# Building a Nanobody Interface on a VapC Family Toxin

The target is a type II toxin-antitoxin system VapC family toxin from a Chloroflexota bacterium, and the binder is a nanobody.

Target sequence: MKRVVLDATGLISWFGPGGGRNRLRTEYEQGLLTVVAHRQLTESVLATLAASGTWERDRLIRVASELDRLDFELHEPPIAEVAGWIARGLTADQARSAALASSMDLSLVTADPDVLSQAGTVAGSS

Starting nanobody sequence: QVQLVESGGGLVRTGGSLRLSCAASGSIRGFFFFKWYRQAPGLQREWIATIFFPNLTFYASSVEGRFTGSRENEETVYLYLNNLEPEDTAVYYCEVVRYRTGESYWGQGTQVTVSS

Residues are numbered sequentially along each chain shown, not by an antibody scheme. Every structure here is computed, and the effect of each sequence change is inferred from how confidently a model predicts the two chains to fit together; nothing was measured.

## The tip of CDR1

The first variant makes one swap in CDR1, F31Y. In the starting design, F31 lies against the target's D112 and P113, and its backbone hydrogen-bonds to D114. Tyrosine keeps the aromatic ring and adds a hydroxyl. Predicted affinity is higher, so Y31 joins the parent sequence. The new side chain rests on the target's T9, A111 and D112, while its backbone now hydrogen-bonds to D112. Nearby, the binder's F53 gives up T9 and A111. A likely reason is that the polar hydroxyl suits a surface containing D112 better than a bare ring does.

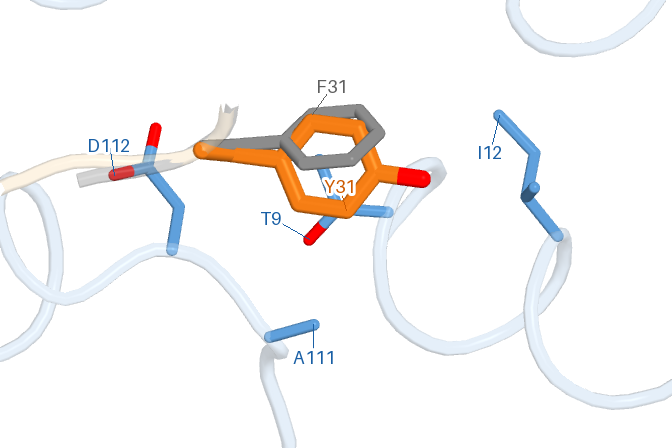
Close-up of F31Y, with the old side chain in gray, the new one in orange and the target's T9, I12, A111 and D112 in blue. The close-ups each come from a single predicted structure, whose polar contacts are dashed; the text goes by what most predictions agree on, which may be fewer bonds.

## The CDR3 arm

The next variant turns to CDR3 with Y99I. In the parent sequence, Y99 packs against the target's T9, T48 and Q94. Isoleucine is hydrophobic too, but smaller and without a ring. Predicted binding is much weaker, and the parent sequence stands. The model no longer places the nanobody with confidence, so there are no new contacts to interpret. Perhaps isoleucine cannot fill the space that the tyrosine ring occupied in this setting.

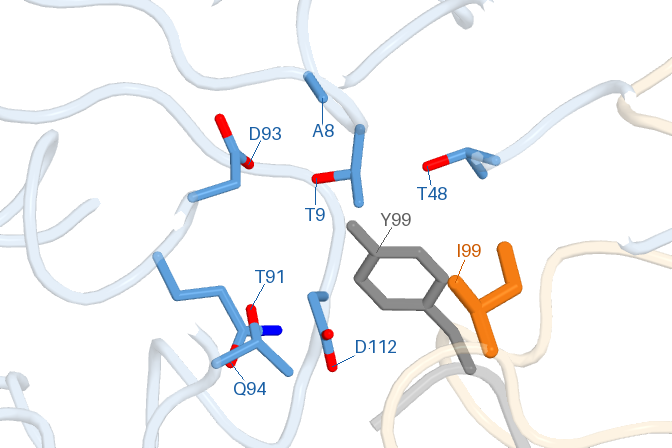
Close-up of Y99I, with the target's A8, T9, T48, T91, D93, Q94 and D112.

One residue along, R100N replaces a long, positively charged side chain with a short, neutral one. R100 forms a salt bridge with the target's D114, hydrogen-bonds to the backbone of G89 and touches L90. The swap is predicted to be severely damaging, and R100 stays. Again the modelled complex is too uncertain to show what N100 would touch. Loss of the charge that paired with D114 is the simplest explanation.

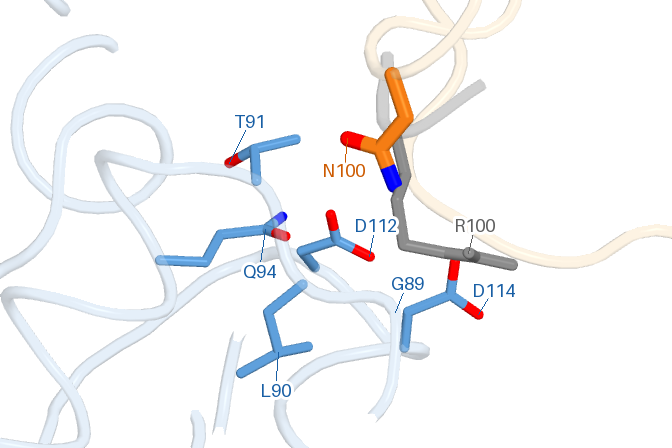
Close-up of R100N, with the target's G89, L90, T91, Q94, D112 and D114.

A broader variant combines G30Y and P54H with Y99K and R100I. In the parent sequence, G30 only grazes the target's D112, P113 and D114, and P54 in CDR2 leans on S13. Y99 and R100 hold the contacts already described. Predicted affinity is far lower, so none of the four swaps is kept, and no reliable arrangement emerges. R100I does remove the positive charge facing D114, which may contribute, but this variant cannot divide the blame among its swaps.

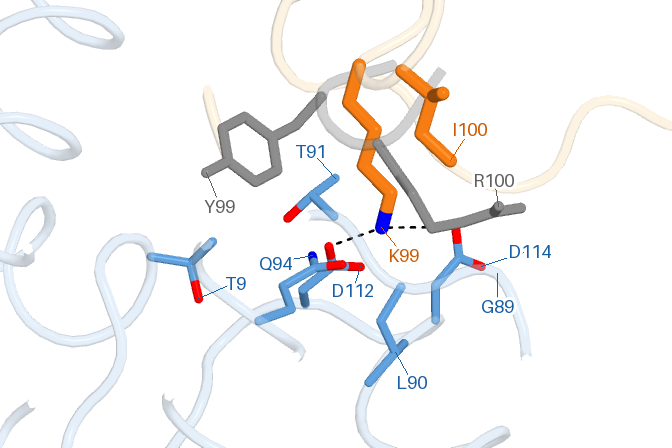
Close-up of Y99K and R100I, with the target's T9, G89, L90, T91, Q94, D112 and D114.

Another four-part variant carries G30A, F52L, F53D and Y99R. F52 in CDR2 packs on the target's I12, T48, L49 and S52, whereas F53 makes only light contact with I12, S13 and S126. G30 and Y99 sit as before. The combination is predicted to be strongly damaging; the parent sequence is unchanged, and the new side chains have no dependable positions. Three aromatic rings disappear at once, a plausible cost, though the share of each swap remains unknown.

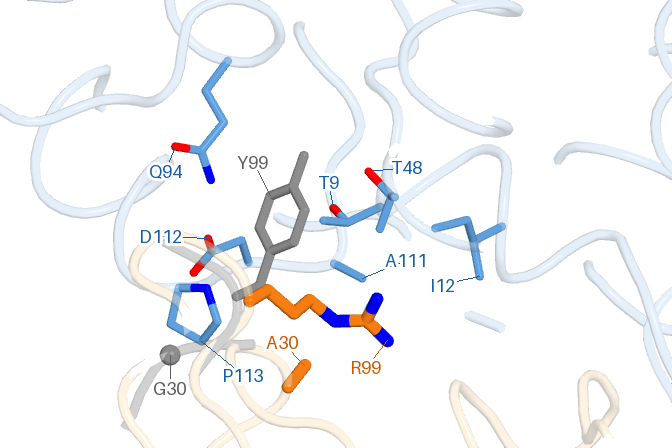
Close-up of Y99R and G30A, with the target's T9, I12, T48, Q94, A111, D112 and P113.

## Position 35 and the CDR3 tyrosine

K35, at the end of CDR1, packs on the target's S52, and its side chain hydrogen-bonds to that residue's backbone. K35R preserves the positive charge in a bulkier group. Predicted binding is much weaker, and K35 remains in the parent sequence. The model offers no trustworthy placement for R35. Since the charge is conserved, size is the likelier problem: arginine may be too large for the space available here.

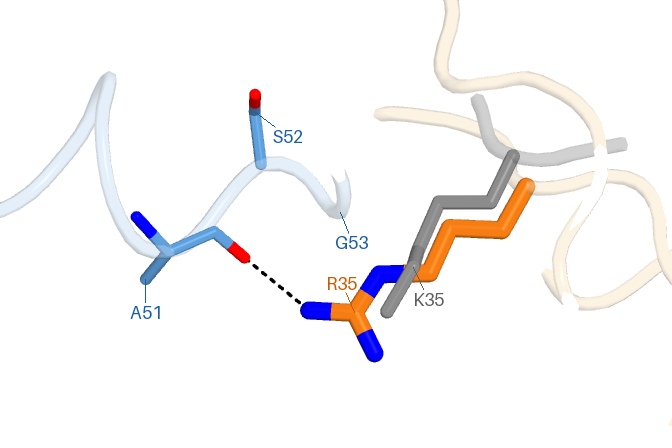
Close-up of K35R, with the target's A51, S52 and G53.

K35S tests the opposite change at the same position, from a long charged side chain to a small neutral one. The contacts at stake are the same ones with S52. This swap, too, is predicted to be highly unfavorable, and the lysine is retained. With no settled complex to inspect, the reason must be inferred: serine is probably too short to reach what lysine reaches.

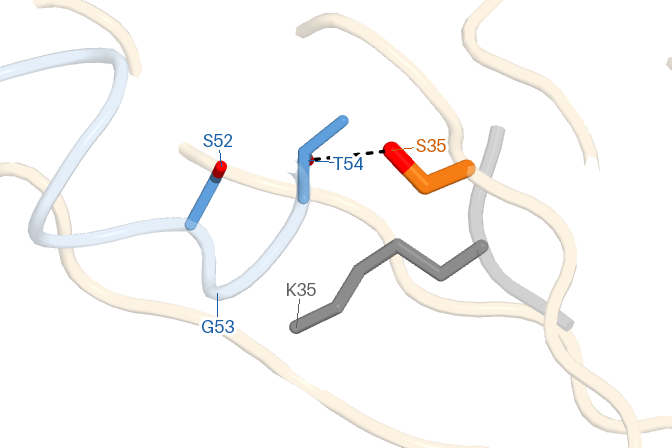
Close-up of K35S, with the target's S52, G53 and T54.

Y99K now stands alone, trading the CDR3 ring for a flexible, positively charged chain. Y99 still packs on the target's T9, T48 and Q94. Predicted affinity falls sharply, leaving Y99 in place, and the nanobody's position on the target becomes unclear. Lysine, like isoleucine, lacks the aromatic ring, so losing that flat surface is a reasonable explanation in this parent sequence.

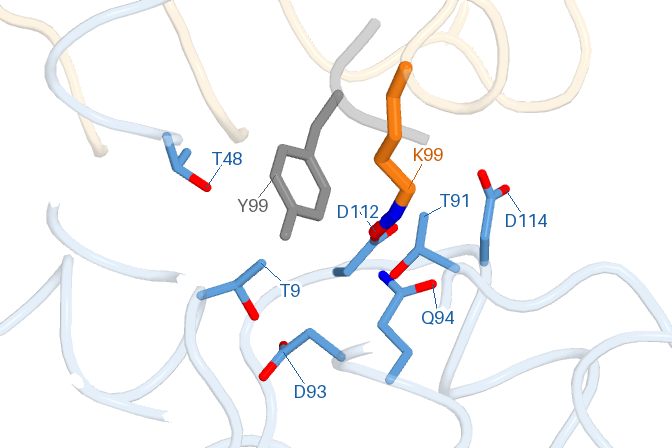
Close-up of Y99K, with the target's T9, T48, T91, D93, Q94, D112 and D114.

## The CDR2 side

In CDR2, L56 packs against the target's F15, G16 and L49. L56M exchanges it for another hydrophobic residue, longer and more flexible. Predicted binding is weaker, though not drastically so, and L56 stays. This time the complex is resolved: M56 lies on the target's S13, G16 and P17, the binder's F58 gains F15 and G16, and P54 leaves S13. Old contacts are exchanged for new ones, so the contacts alone do not explain the decline.

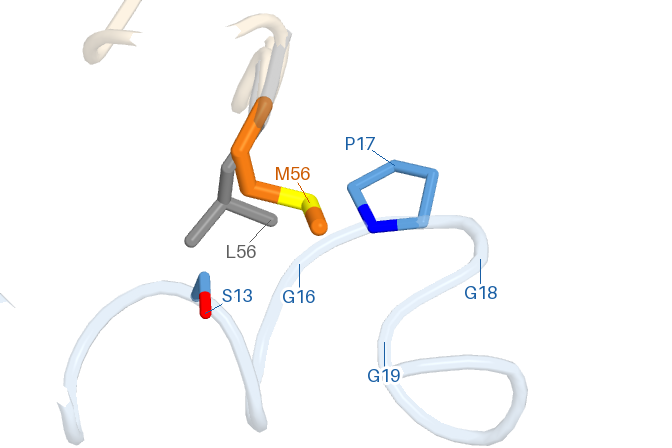
Close-up of L56M, with the target's S13, G16, P17, G18 and G19.

L56T places a smaller, more polar residue at the same site, where the leucine touches F15, G16 and L49. Predicted affinity is higher, and T56 enters the parent sequence alongside Y31. The threonine sits against the target's S13, and the binder's F58 picks up F15. Some contacts are lost, including the hydrogen bond from K35 to the backbone of S52 and the one from the backbone of Y31 to D112. The gain may reflect a small polar side chain suiting the polar S13.

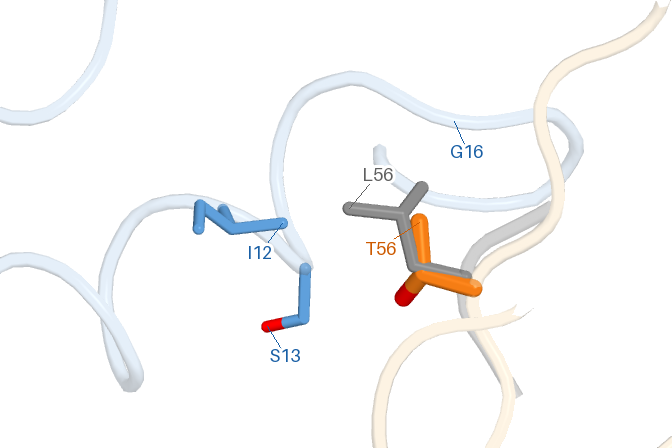
Close-up of L56T, with the target's I12, S13 and G16.

## Where CDR1 meets CDR3

The next variant combines F33A and K35R in CDR1 with Y99I and R100N in CDR3. In the parent sequence, F33 and K35 both pack on the target's S52, and Y99 covers T9 and T48. R100 pairs with D114, hydrogen-bonds to the backbone of G89 and touches T91. Together the swaps are predicted to be advantageous, and all four are carried forward.

R35 now hydrogen-bonds to S52 and to the backbones of S52 and T54. I99 packs on A51 and S52, N100 hydrogen-bonds to D112, and A33 barely reaches S52. The binder's W47 shifts to the target's W55 and E56. K35R, Y99I and R100N each looked damaging alone in an earlier parent sequence, so their effects seem to depend on context. The smaller A33 may make room for the larger R35, but no variant isolates that effect.

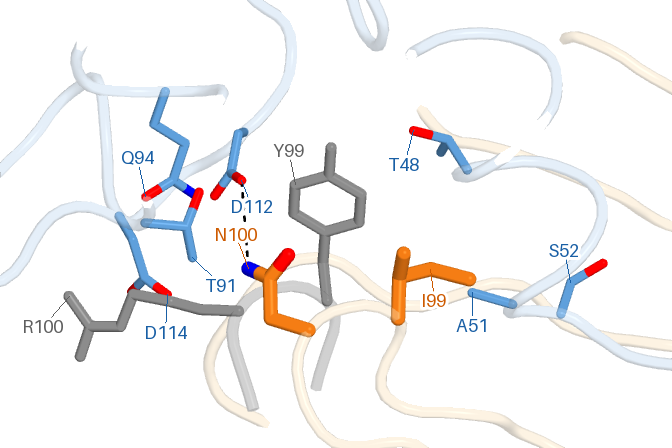
Close-up of R100N and Y99I, with the target's T48, A51, S52, T91, Q94, D112 and D114.

Against this new parent sequence, a variant makes the swaps Y31F, R35K, T56L and I99Y, each restoring a starting residue. Y31 packs on the target's T9, A111, D112 and P113, and T56 on I12 and S13. R35 and I99 hold their contacts around S52. Predicted binding is much weaker, so the parent sequence is kept, and the model cannot position the restored side chains convincingly. A33 and N100 remain while their companions revert, which may leave a mismatched set; the individual contributions are not separable.

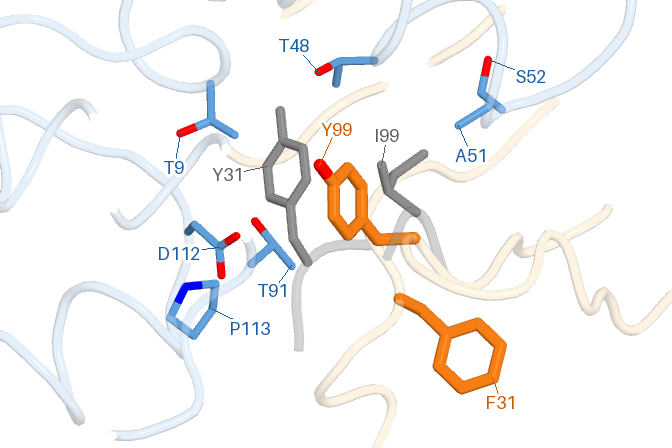
Close-up of I99Y and Y31F, with the target's T9, T48, A51, S52, T91, D112 and P113.

Y31N, F52W, T57Y and I99N come next. F52 packs on the target's I12, L49, S52 and W55, while T57 merely brushes G16 and P17. Y31 and I99 keep the contacts just described. The set is predicted to be very damaging and is not adopted, with no clear complex to examine. Asparagine replaces an aromatic residue at 31 and a hydrophobic one at 99, both plausible losses, but the result belongs to the whole set.

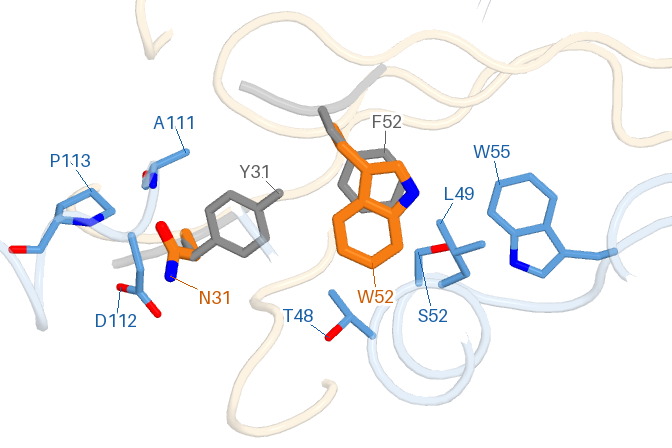
Close-up of F52W and Y31N, with the target's T48, L49, S52, W55, A111, D112 and P113.

Y31F then appears by itself, removing only the tyrosine's hydroxyl from a side chain that touches T9, A111, D112 and P113. Predicted affinity is far lower, and Y31 stays. F31 still rests on T9, A111 and D112 but loses P113. Farther away, R35 loses its hydrogen bonds to S52 and to the backbone of T54. As with the first variant, the comparison suggests that a polar hydroxyl is useful beside D112.

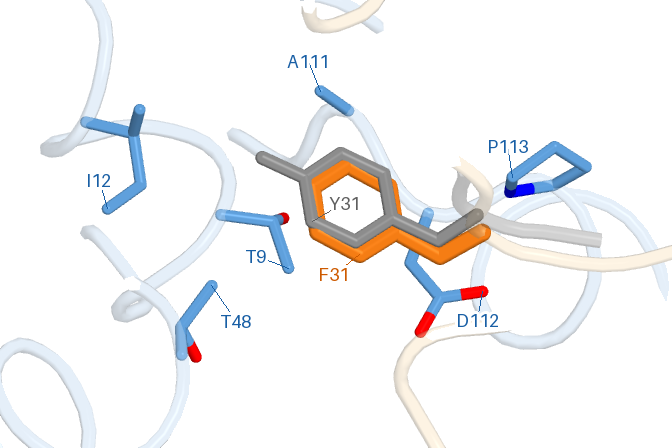
Close-up of Y31F, with the target's T9, I12, T48, A111, D112 and P113.

## CDR2 and its neighbors

T50, at the start of CDR2, packs on the target's W55. T50N introduces a larger, more polar side chain there. Predicted binding drops steeply, so the threonine is retained, and the modelled interface loses its definition. Asparagine's extra polarity may be a poor match for the largely hydrophobic tryptophan.

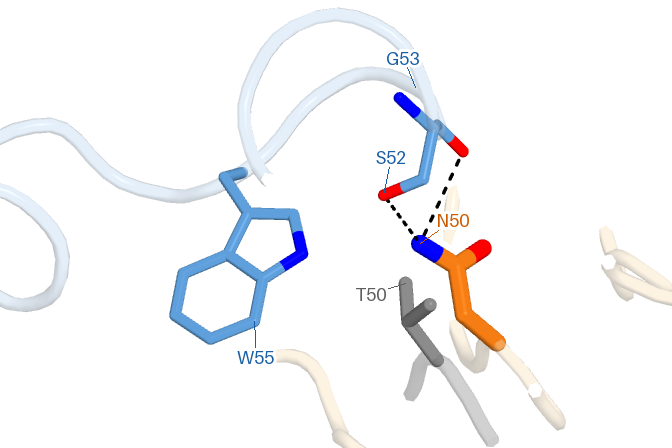
Close-up of T50N, with the target's S52, G53 and W55.

F58W enlarges an aromatic side chain that already packs on the target's F15, L49 and W55. The larger ring system is predicted to be strongly damaging, and F58 remains. W58 actually spreads across F15, G16, L49, T54, R59 and V63, yet R35 loses its hydrogen bonds to S52 and to the backbone of T54, and T50 leaves W55. Tryptophan's extra bulk may disturb its neighbors more than its added contacts help.

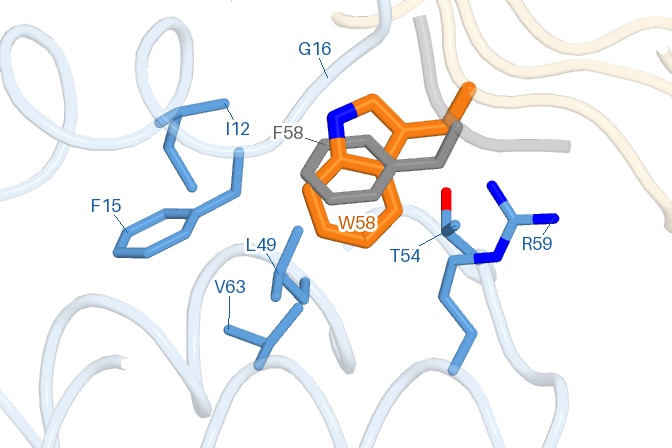
Close-up of F58W, with the target's I12, F15, G16, L49, T54, R59 and V63.

T56M revisits position 56, where threonine touches the target's I12 and S13. Methionine is longer, more flexible and less polar. Predicted affinity is much lower, T56 is kept, and the model gives no firm view of the new side chain. The likely cause is the loss of a compact, polar residue beside S13.

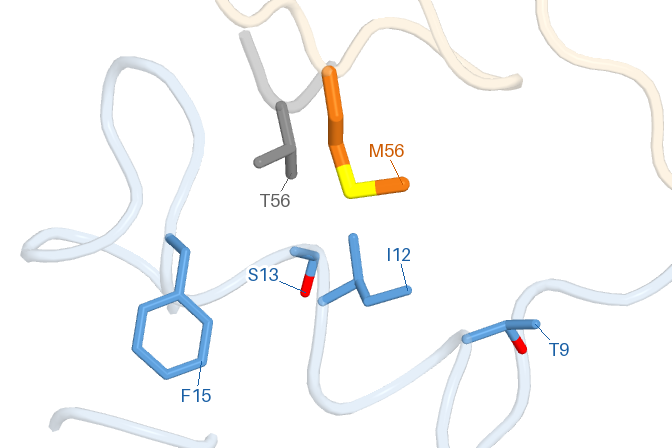
Close-up of T56M, with the target's T9, I12, S13 and F15.

A further variant joins R35T, T56Y, F58Y and V97L. R35 holds its hydrogen bonds around S52 and T54, T56 touches I12 and S13, F58 packs on F15, L49 and W55, and V97 in CDR3 packs on S52. The combination is predicted to be severely damaging, and the parent sequence stands without a readable alternative arrangement. R35T gives up a long, charged side chain, a plausible contributor, but the four effects cannot be untangled.

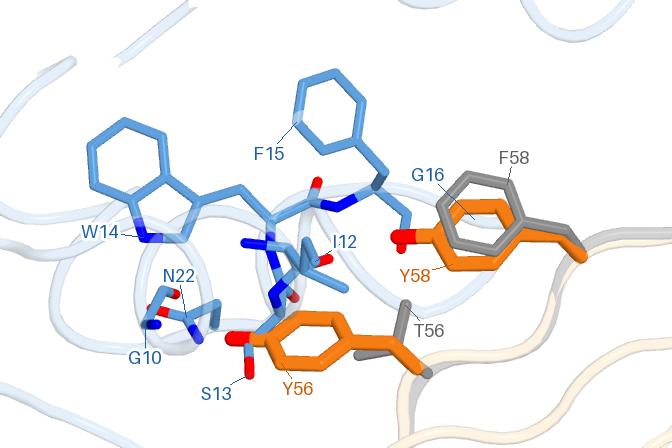
Close-up of F58Y and T56Y, with the target's G10, I12, S13, W14, F15, G16 and N22.

## The assembled interface

The best design overall carries F31Y, F33A, K35R, L56T, Y99I and R100N. Its predicted affinity is far higher than that of the starting design, and its modelled interface is confident.

Final nanobody sequence: QVQLVESGGGLVRTGGSLRLSCAASGSIRGYFAFRWYRQAPGLQREWIATIFFPNTTFYASSVEGRFTGSRENEETVYLYLNNLEPEDTAVYYCEVVRINTGESYWGQGTQVTVSS

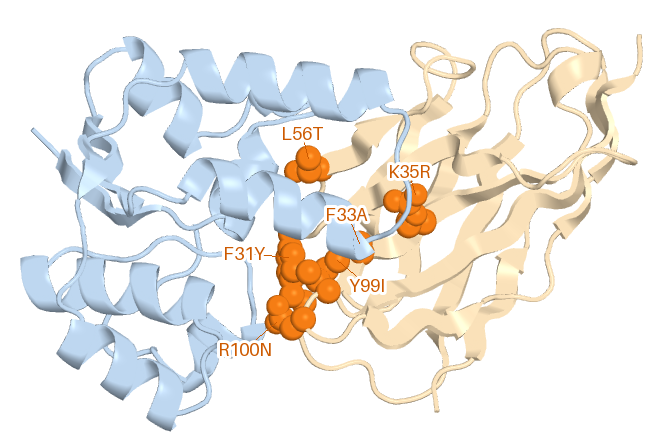
The whole final complex, with the target in pale blue, the nanobody in pale orange and the side chains that differ from the start as orange spheres.

## What this target wants from a binder

The predictions favor tyrosine at binder position 31, against the target's T9, A111, D112 and P113. Phenylalanine is the weaker choice in both direct comparisons, so the hydroxyl appears to matter as well as the ring.

At position 56, they favor a small, polar threonine beside I12 and S13. Leucine and methionine both fare worse in single swaps; tyrosine was tried only in company.

Positions 33, 35, 99 and 100 are best treated as a group. Alanine, arginine, isoleucine and asparagine are favored together, with R35 and I99 gathered around A51 to T54 and N100 reaching D112. In the earlier setting, lysine at 35, tyrosine at 99 and arginine at 100 were each preferred to the single replacements tried. Copying one member of either set into the other is therefore risky.

Phenylalanine at 58 is favored over tryptophan against F15, L49 and W55, so more contact is not automatically better. Threonine at 50 is favored over asparagine beside W55. F52 and V97 also line the interface, but their replacements were tested only in combinations, which leaves their own preferences open.

Some contacts were never challenged: W47 on the target's W55 and E56, Y59 on P17, and E64 in salt bridges with R59 and R62. Keeping them is sensible, though their importance is untested. Overall, the predictions advise against adding bulk or removing polar groups where the fit is already close, and against changing one of several interdependent residues alone.